# Point mutations in a minibinder against secondary thiamine-phosphate synthase enzyme

The target was secondary thiamine-phosphate synthase enzyme.

Target sequence: MREFEINTPAEGFIDITDLVAAAVEAAAVQQGLCQIFVPHTTAAVTINENADPDVVRDMLAALAEMAPRLPYRHREGNSLAHVKSSLLGCSVTVPIVAGRLWLGRWQGIYFCEFDGPRRRKFVVNIVGA

Starting minibinder sequence: MQEEIKRLANEFMAVFGVDMEELVKDFEAEEIGVDPLPSKGDKPRFIITFAYRRPGAKRKDILGFLVDLTDEEEKRMLELYEKIKELLEKAKAQ

Modelled complex:
């Protein structure tokens, strides 16, 4: 298990693919699984396109628009961050093949912040086959 | 010219509390976007996008932020944005 910490913006997507790829290369596992896990209830991790920045732009705009106006009861006032965290999820798993992350041509791994700025953690777990 | 773009990009990201050195040791900036979003309040919100590569990398990395800025931060952000955009256009023309 490899633990990372990053400073995050108030809200945003951070491409962490290179950090994860470096951890996989350092582990020297030829075949297996790489799990990325976010131990926070107001952040998430997802796999999506990292070729056209407009995809991230559109995702952020759409997530902001999907925020229902409700009389939320959570006293911290960040209920929408919790909702977005659950919509995207707290983990993803990528196969390891020939010692590398097996990602499709356009796939990148994003750390998603919904209630920052914060010092956040994510964990990379590598399991050999 | 890439040194100046990197310096400006670091200043630009600092407006949003992002330390590029934490994410990547060295990078070449490729694209920067600033898109206003409608809001119900007086203050516009912005979506910021930044695409970059590690030297020699086949794949780019993307950062995207949804930000609420003070008037001072917005002015600083737009000044840096225009400078970076201009330099990126010049670099592509070469």
């Amino acid at each position: 298990m490899r633990e990372f910490e990053i400073n995050t913006p108030a809200e945003g997507f951070i491409d962490i693919t290179d950090l994860v790829a470096a951890a996989v290369e350092a582990a020297a596992v030829q075949q297996g699984l790489c799990q990325i896990f976010v131990p926070h209830t107001t952040a998430a991790v997802t796999i999506n396109e990292n070729a056209d920045p407009d995809v991230v732009r559109d995702m952020l705009a759409a997530l902001a628009e999907m925020a229902p106006r409700l009389p939320y009861r959570h006293r911290e006032g960040n209920s929408l961050a919790h909702v977005k965290s659950s919509l995207l999820g707290c983990s993803v798993t990528v196969p390891i093949v020939a010692g590398r992350l097996w990602l499709g041509r356009w796939q990148g791994i994003y750390f998603c912040e919904f209630d920052g700025p914060r010092r956040r953690k994510f964990v990379v777990n590598i399991v050999g086959a | 010219m890439q040194e100046e773009i990197k310096r400006l990009a670091n200043e630009f990201m600092a407006v949003f509390g992002v330390d590029m050195e934490e994410l990547v040791k060295d990078f070449e900036a490729e694209e920067i976007g600033v898109d206003p979003l409608p809001s119900k309040g007086d203050k516009p919100r912005f979506i910021i996008t930044f695409a970059y590569r590690r030297p020699g990398a086949k794949r780019k990395d993307i950062l995207g932020f949804l930000v609420d800025l003070t008037d001072e931060e917005e002015k600083r952000m737009l000044e840096l944005y225009e400078k970076i955009k201009e330099l990126l256009e010049k670099a592509k023309a070469q």

All structures and effects on binding were computed rather than measured, with each verdict resting on how a structure prediction rated the interface.

## Round 1: K58E

The loop mutation K58E came out ahead of the starting binder in the prediction and gave the new working design. Neither lysine nor glutamate kept in contact with the target, so the contacts did not explain the gain. Reversing the charge may have altered longer-range electrostatics or the loop's preferred shape.

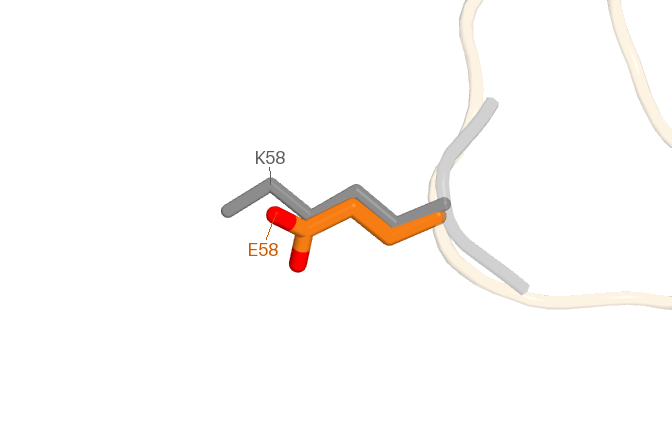
The binder's K58E site, with the old side chain in gray, the new one in orange and no target residue (blue in close-ups) near enough to draw. These views use one predicted model apiece and draw its polar contacts as dashes; the description keeps to bonds found in a majority of the models.

## Round 2: L66F

L66F, in the binder's third strand, scored far below the working design and was discarded. Leucine had lain against target E11 and shared a backbone hydrogen bond with it. Phenylalanine kept both interactions and also reached target L60. Among shifts elsewhere, binder V18 lost target P9 and binder E22 lost target I6. The ring may have been too bulky to fit without disturbing how the binder sat.

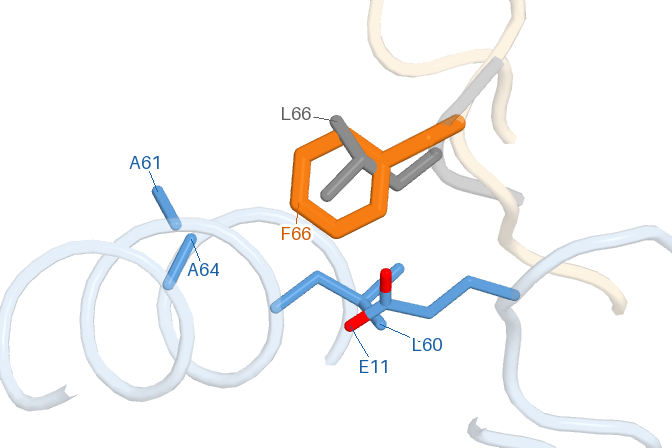
Binder mutation L66F with target E11, L60, A61 and A64.

## Round 3: L37E

In the first strand, L37E was predicted to diminish binding sharply, and leucine was retained. It had rested on A61 in a target helix, whereas glutamate only grazed target A64. New contacts elsewhere, including a salt bridge from binder R45 to target E11, did not compensate. These alanines offered a small nonpolar surface, probably a poor setting for a carboxylate that needs water or a polar partner.

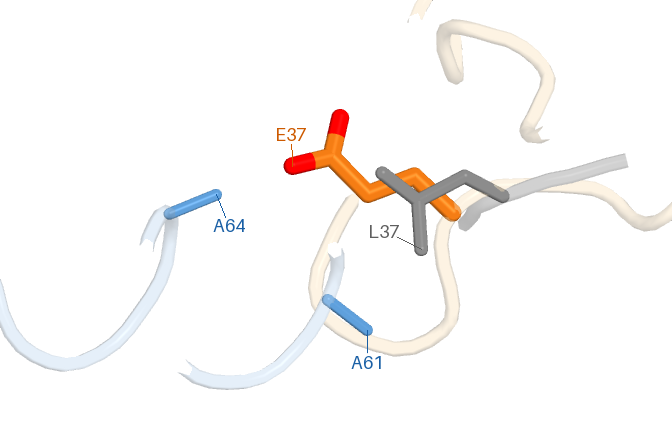
Binder mutation L37E with target A61 and A64.

## Round 4: D61L

The third-strand mutation D61L outperformed the working design in silico and was carried forward alongside K58E. Aspartate had placed a negative charge near target D15 and D18, both also negative. Leucine stayed against D15 without that charge, making relief of repulsion a likely reason for the gain.

The surrounding interface changed too. Binder M20, L23 and F27 settled against target I14, L19 and D18, respectively, while binder E22 lost its contacts with target I6, N7 and R119. The added packing may also have contributed.

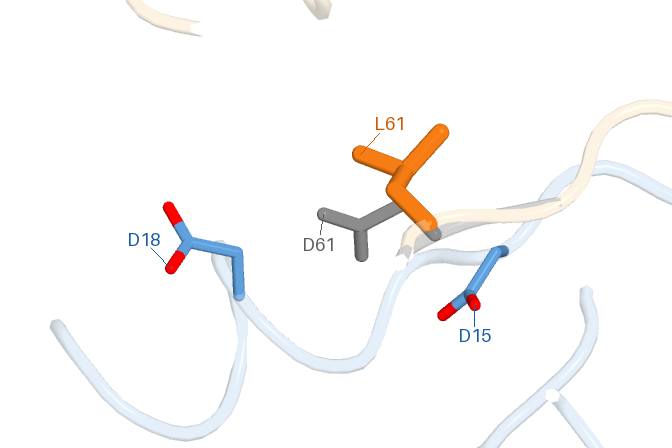
Binder mutation D61L with target D15 and D18.

## Round 5: R59T

R59T, in the loop before the third strand, came out behind in the prediction and was dropped. Arginine had formed a hydrogen bond to the backbone of target Q107, while threonine made no lasting contact with the target. Although threonine can donate a hydrogen bond, it was probably too short to span the gap.

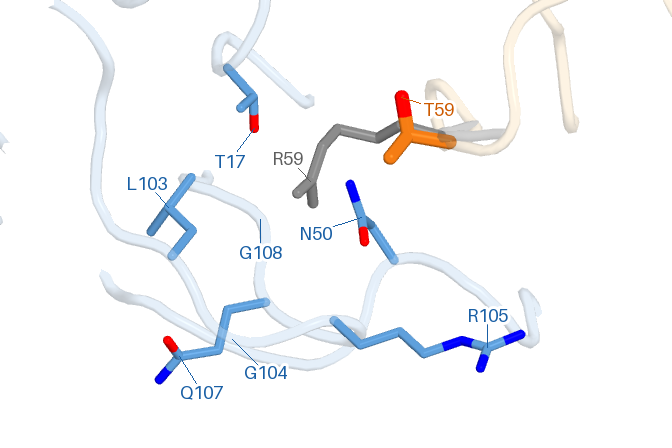
Binder mutation R59T with target residues including T17, N50, R105 and Q107.

## Round 6: K92R

With K92R in its second helix, the binder scored about level with the working design, which remained unchanged. Neither residue engaged the target, and the mutation preserved the positive charge, consistent with a neutral result.

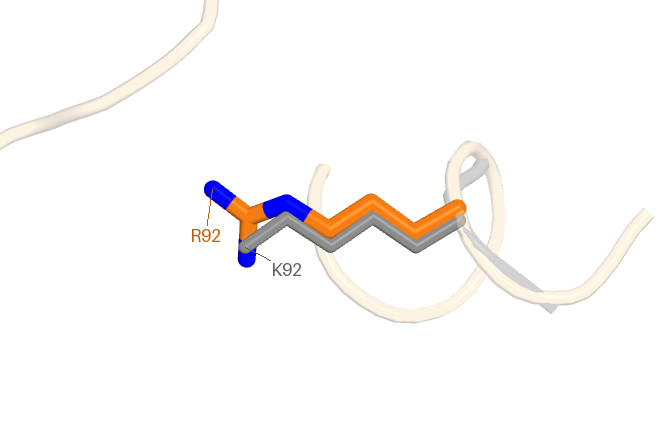
Binder mutation K92R, with no target residue close enough to show.

## Round 7: K40P

The loop mutation K40P was predicted to leave binding essentially unchanged and was not adopted. Lysine had hydrogen-bonded to the backbone of target A67 but also sat near the positive charge of target R69. Proline removed both the bond and the repulsion, and binder R45 gained a salt bridge to target E11. These changes may have roughly cancelled.

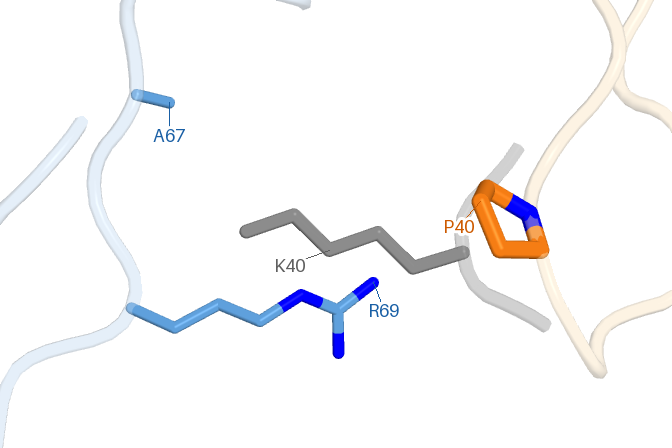
Binder mutation K40P with target A67 and R69.

## Round 8: G33K

G33K, in the first strand, performed on a par with the working design in silico, so glycine stayed. Where glycine had lacked a stable partner, lysine formed a salt bridge with target D54. An exposed charge pair often yields little because both partners already interact well with water, which could explain the lack of benefit.

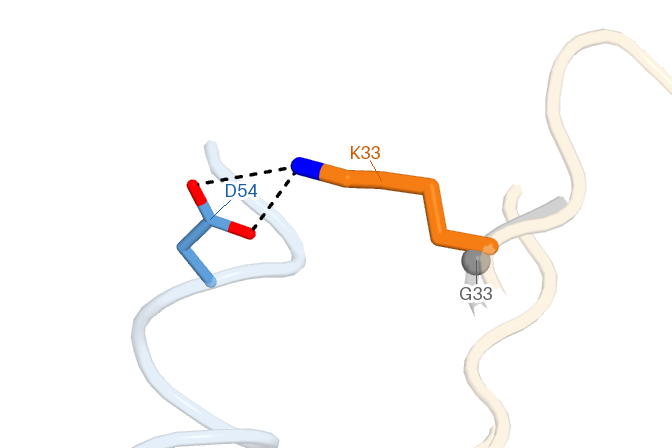
Binder mutation G33K with target D54.

## Round 9: E74A

The second-helix mutation E74A came out neither ahead nor behind in the prediction and was set aside. Neither glutamate nor alanine held a contact with the target. Binder L37 lost its contact with target A61 at no evident cost, suggesting that the large penalty for L37E had involved more than losing that packing, perhaps the introduced charge.

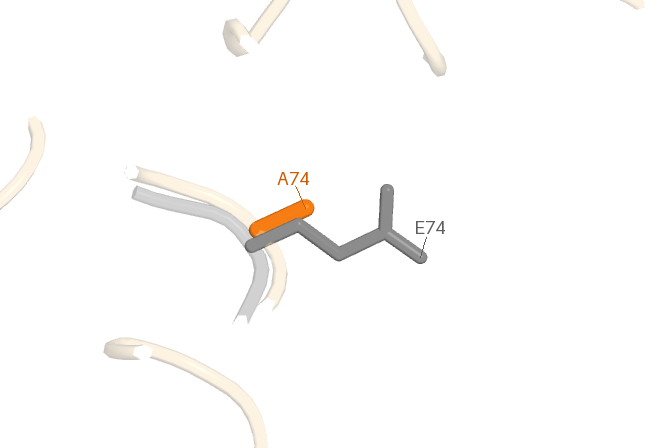
Binder mutation E74A, with no target residue within drawing range.

## Round 10: R59V

The loop variant R59V underperformed in silico, and arginine was again retained. Valine merely brushed target N50 and R105, and the hydrogen bond to the backbone of target Q107 disappeared. Binder I62 also lost touch with target Y110. Polar threonine and nonpolar valine had now both fallen behind, suggesting that this position benefited from arginine's reach and hydrogen bonding, and possibly its charge.

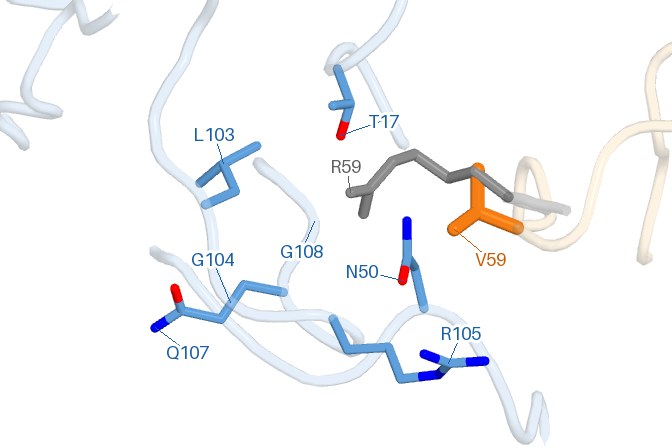
Binder mutation R59V with target residues including T17, N50, R105 and Q107.

## Round 11: D19N

D19N, in a binder loop, scored much like the working design and was not kept. Neither aspartate nor its neutral counterpart asparagine had a persistent partner on the target, so the charge here appeared to matter little.

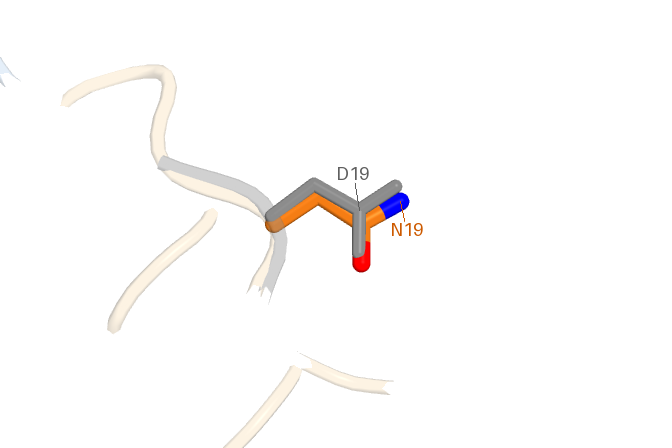
Binder mutation D19N, with no target residue near enough to appear.

## Round 12: I62T

I62T, in the third strand, was predicted to diminish binding and was rejected. Isoleucine had nestled among target N50, P53, V56 and Y110 while its backbone hydrogen-bonded to target D15. Threonine preserved the bonding to D15 and the contacts with P53 and V56, but exchanged the packing against N50 and Y110 for a hydrogen bond to the N50 backbone. This largely nonpolar pocket seemed to favor hydrophobic filling over an added polar interaction.

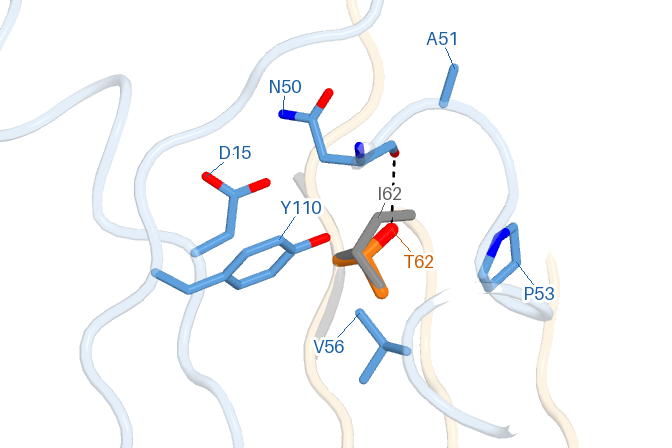
Binder mutation I62T with target D15, N50, A51, P53, V56 and Y110.

## Round 13: R45F

In the second strand, R45F scored below the working design and went no further. Arginine had made only glancing contact with target E11, and phenylalanine made none that lasted. So faint a contact explained little, although the mutation may have removed a longer-range attraction to E11 or left a hydrophobic ring exposed.

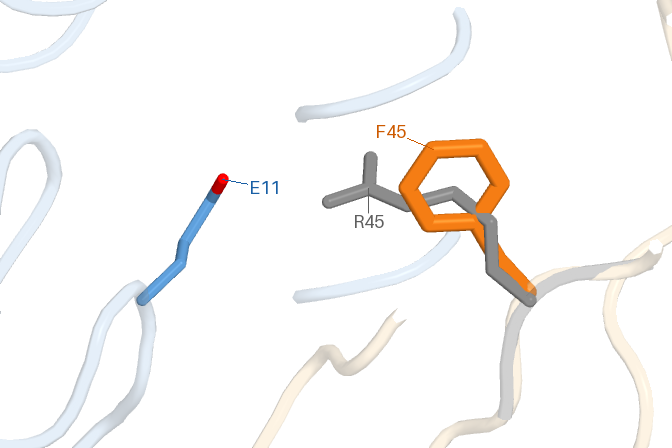
Binder mutation R45F with target E11.

## Round 14: L66I

The third-strand mutation L66I came out about even in the prediction, leaving leucine in place. Isoleucine maintained the backbone hydrogen bond and packing with target E11 and added contact with target L60. Phenylalanine had also reached L60, so that contact alone accounted for neither result. The difference more likely lay in size and shape, with room for an isomer of leucine but not for an aromatic ring.

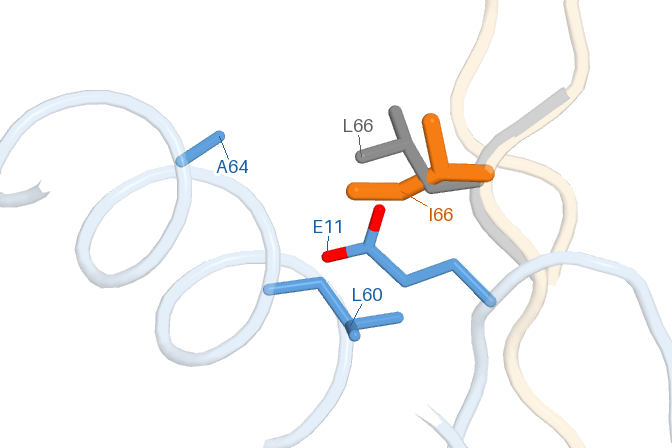
Binder mutation L66I with target E11, L60 and A64.

## Round 15: L63Y

L63Y, also in the third strand, underperformed the working design in silico and was discarded. Both leucine and tyrosine lay against target I14, and the variant added contacts from binder L23 to target I6 and from binder L61 to target D18. The contacts therefore did not explain the decline. The larger, hydroxyl-bearing ring may have fitted less well against nonpolar I14.

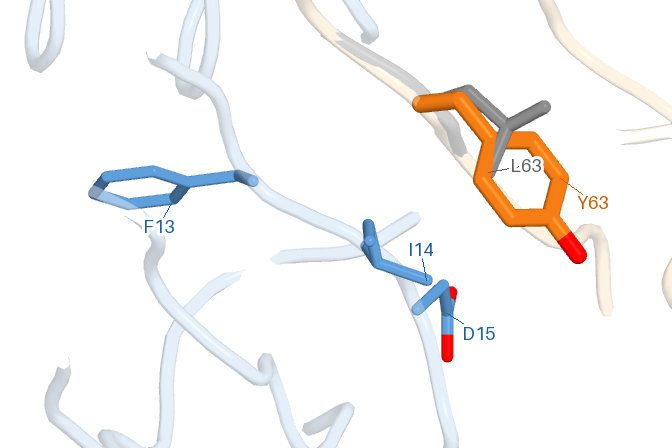
Binder mutation L63Y with target F13, I14 and D15.

## Round 16: I62V

Predicted binding held roughly steady with the third-strand mutation I62V, which was not adopted. Valine reproduced isoleucine's backbone bonding to target D15 and its packing against target N50, P53, V56 and Y110, while binder E31 gained contact with P53. Because valine and threonine are similar in size and shape, the comparison pointed to polarity as the likely problem with I62T.

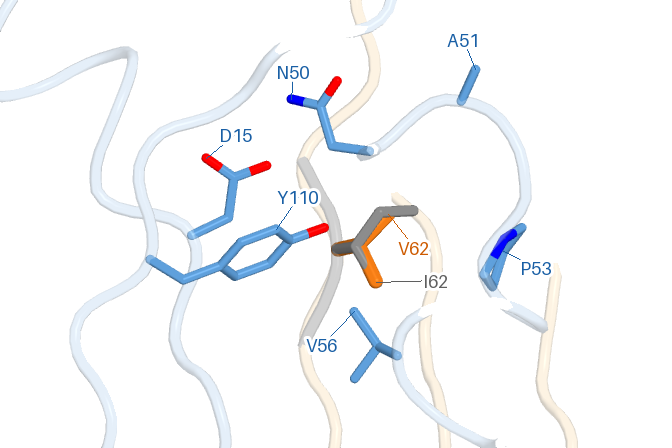
Binder mutation I62V with target D15, N50, A51, P53, V56 and Y110.

## Round 17: K40Y

The loop mutation K40Y scored about the same as the working design, and lysine stayed. Tyrosine gave up the hydrogen bond to the backbone of target A67 and leaned against target R69, replacing a like-charge encounter with packing. Together with K40P, this suggested a position tolerant of very different side chains.

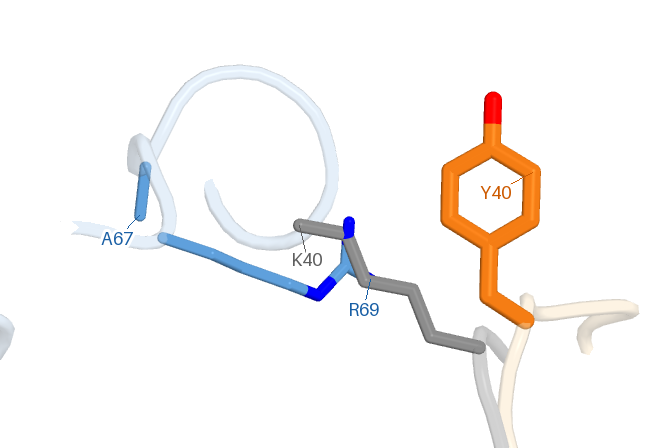
Binder mutation K40Y with target A67 and R69.

## The final design and the target's preferences

The best design carried K58E and D61L and came out far ahead of the starting binder in the prediction.

Final sequence: MQEEIKRLANEFMAVFGVDMEELVKDFEAEEIGVDPLPSKGDKPRFIITFAYRRPGAERKLILGFLVDLTDEEEKRMLELYEKIKELLEKAKAQ

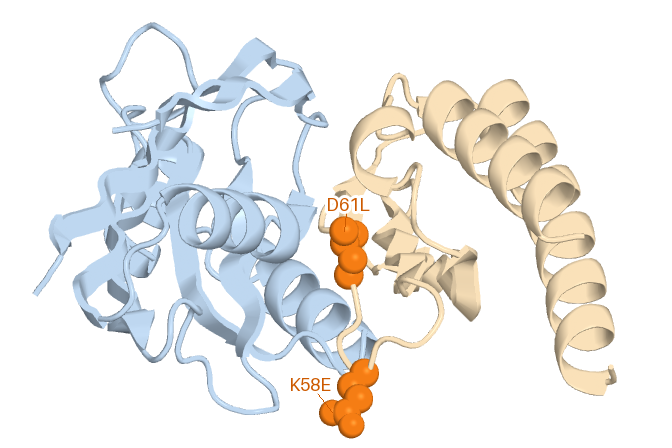
The whole final complex, with the target in pale blue, the binder in pale orange and the side chains changed by K58E and D61L as orange spheres.

The interface, which was predicted with confidence, centered on the binder's third strand, where I62, G64 and L66 paired backbone to backbone with target D15, F13 and E11. Along this strand the predictions favored aliphatic side chains: leucine over aspartate at 61, isoleucine or valine over threonine at 62, leucine over tyrosine at 63, and leucine or isoleucine over phenylalanine at 66.

Beside this strand, binder L37 and I47 covered the target helix around A61, and binder D35 formed a salt bridge with target R57. Of these binder positions only 37 was varied, and there leucine was strongly preferred to glutamate. The predictions also favored arginine at binder position 59, where it reached the backbone of target Q107, and, for less clear reasons, arginine at 45 and glutamate at 58. The mutations tried at binder positions 19, 33, 40, 74 and 92 made little difference.

Overall, the predictions favored a binder that paired with the target's strand, met its nonpolar patches with compact hydrophobic residues and kept a long hydrogen-bond donor at 59. They disfavored negative charge facing target D15 and D18 or A61, a polar side chain in the pocket by target V56 and Y110, and aromatic bulk at binder positions 63 and 66, even when it brought additional contacts.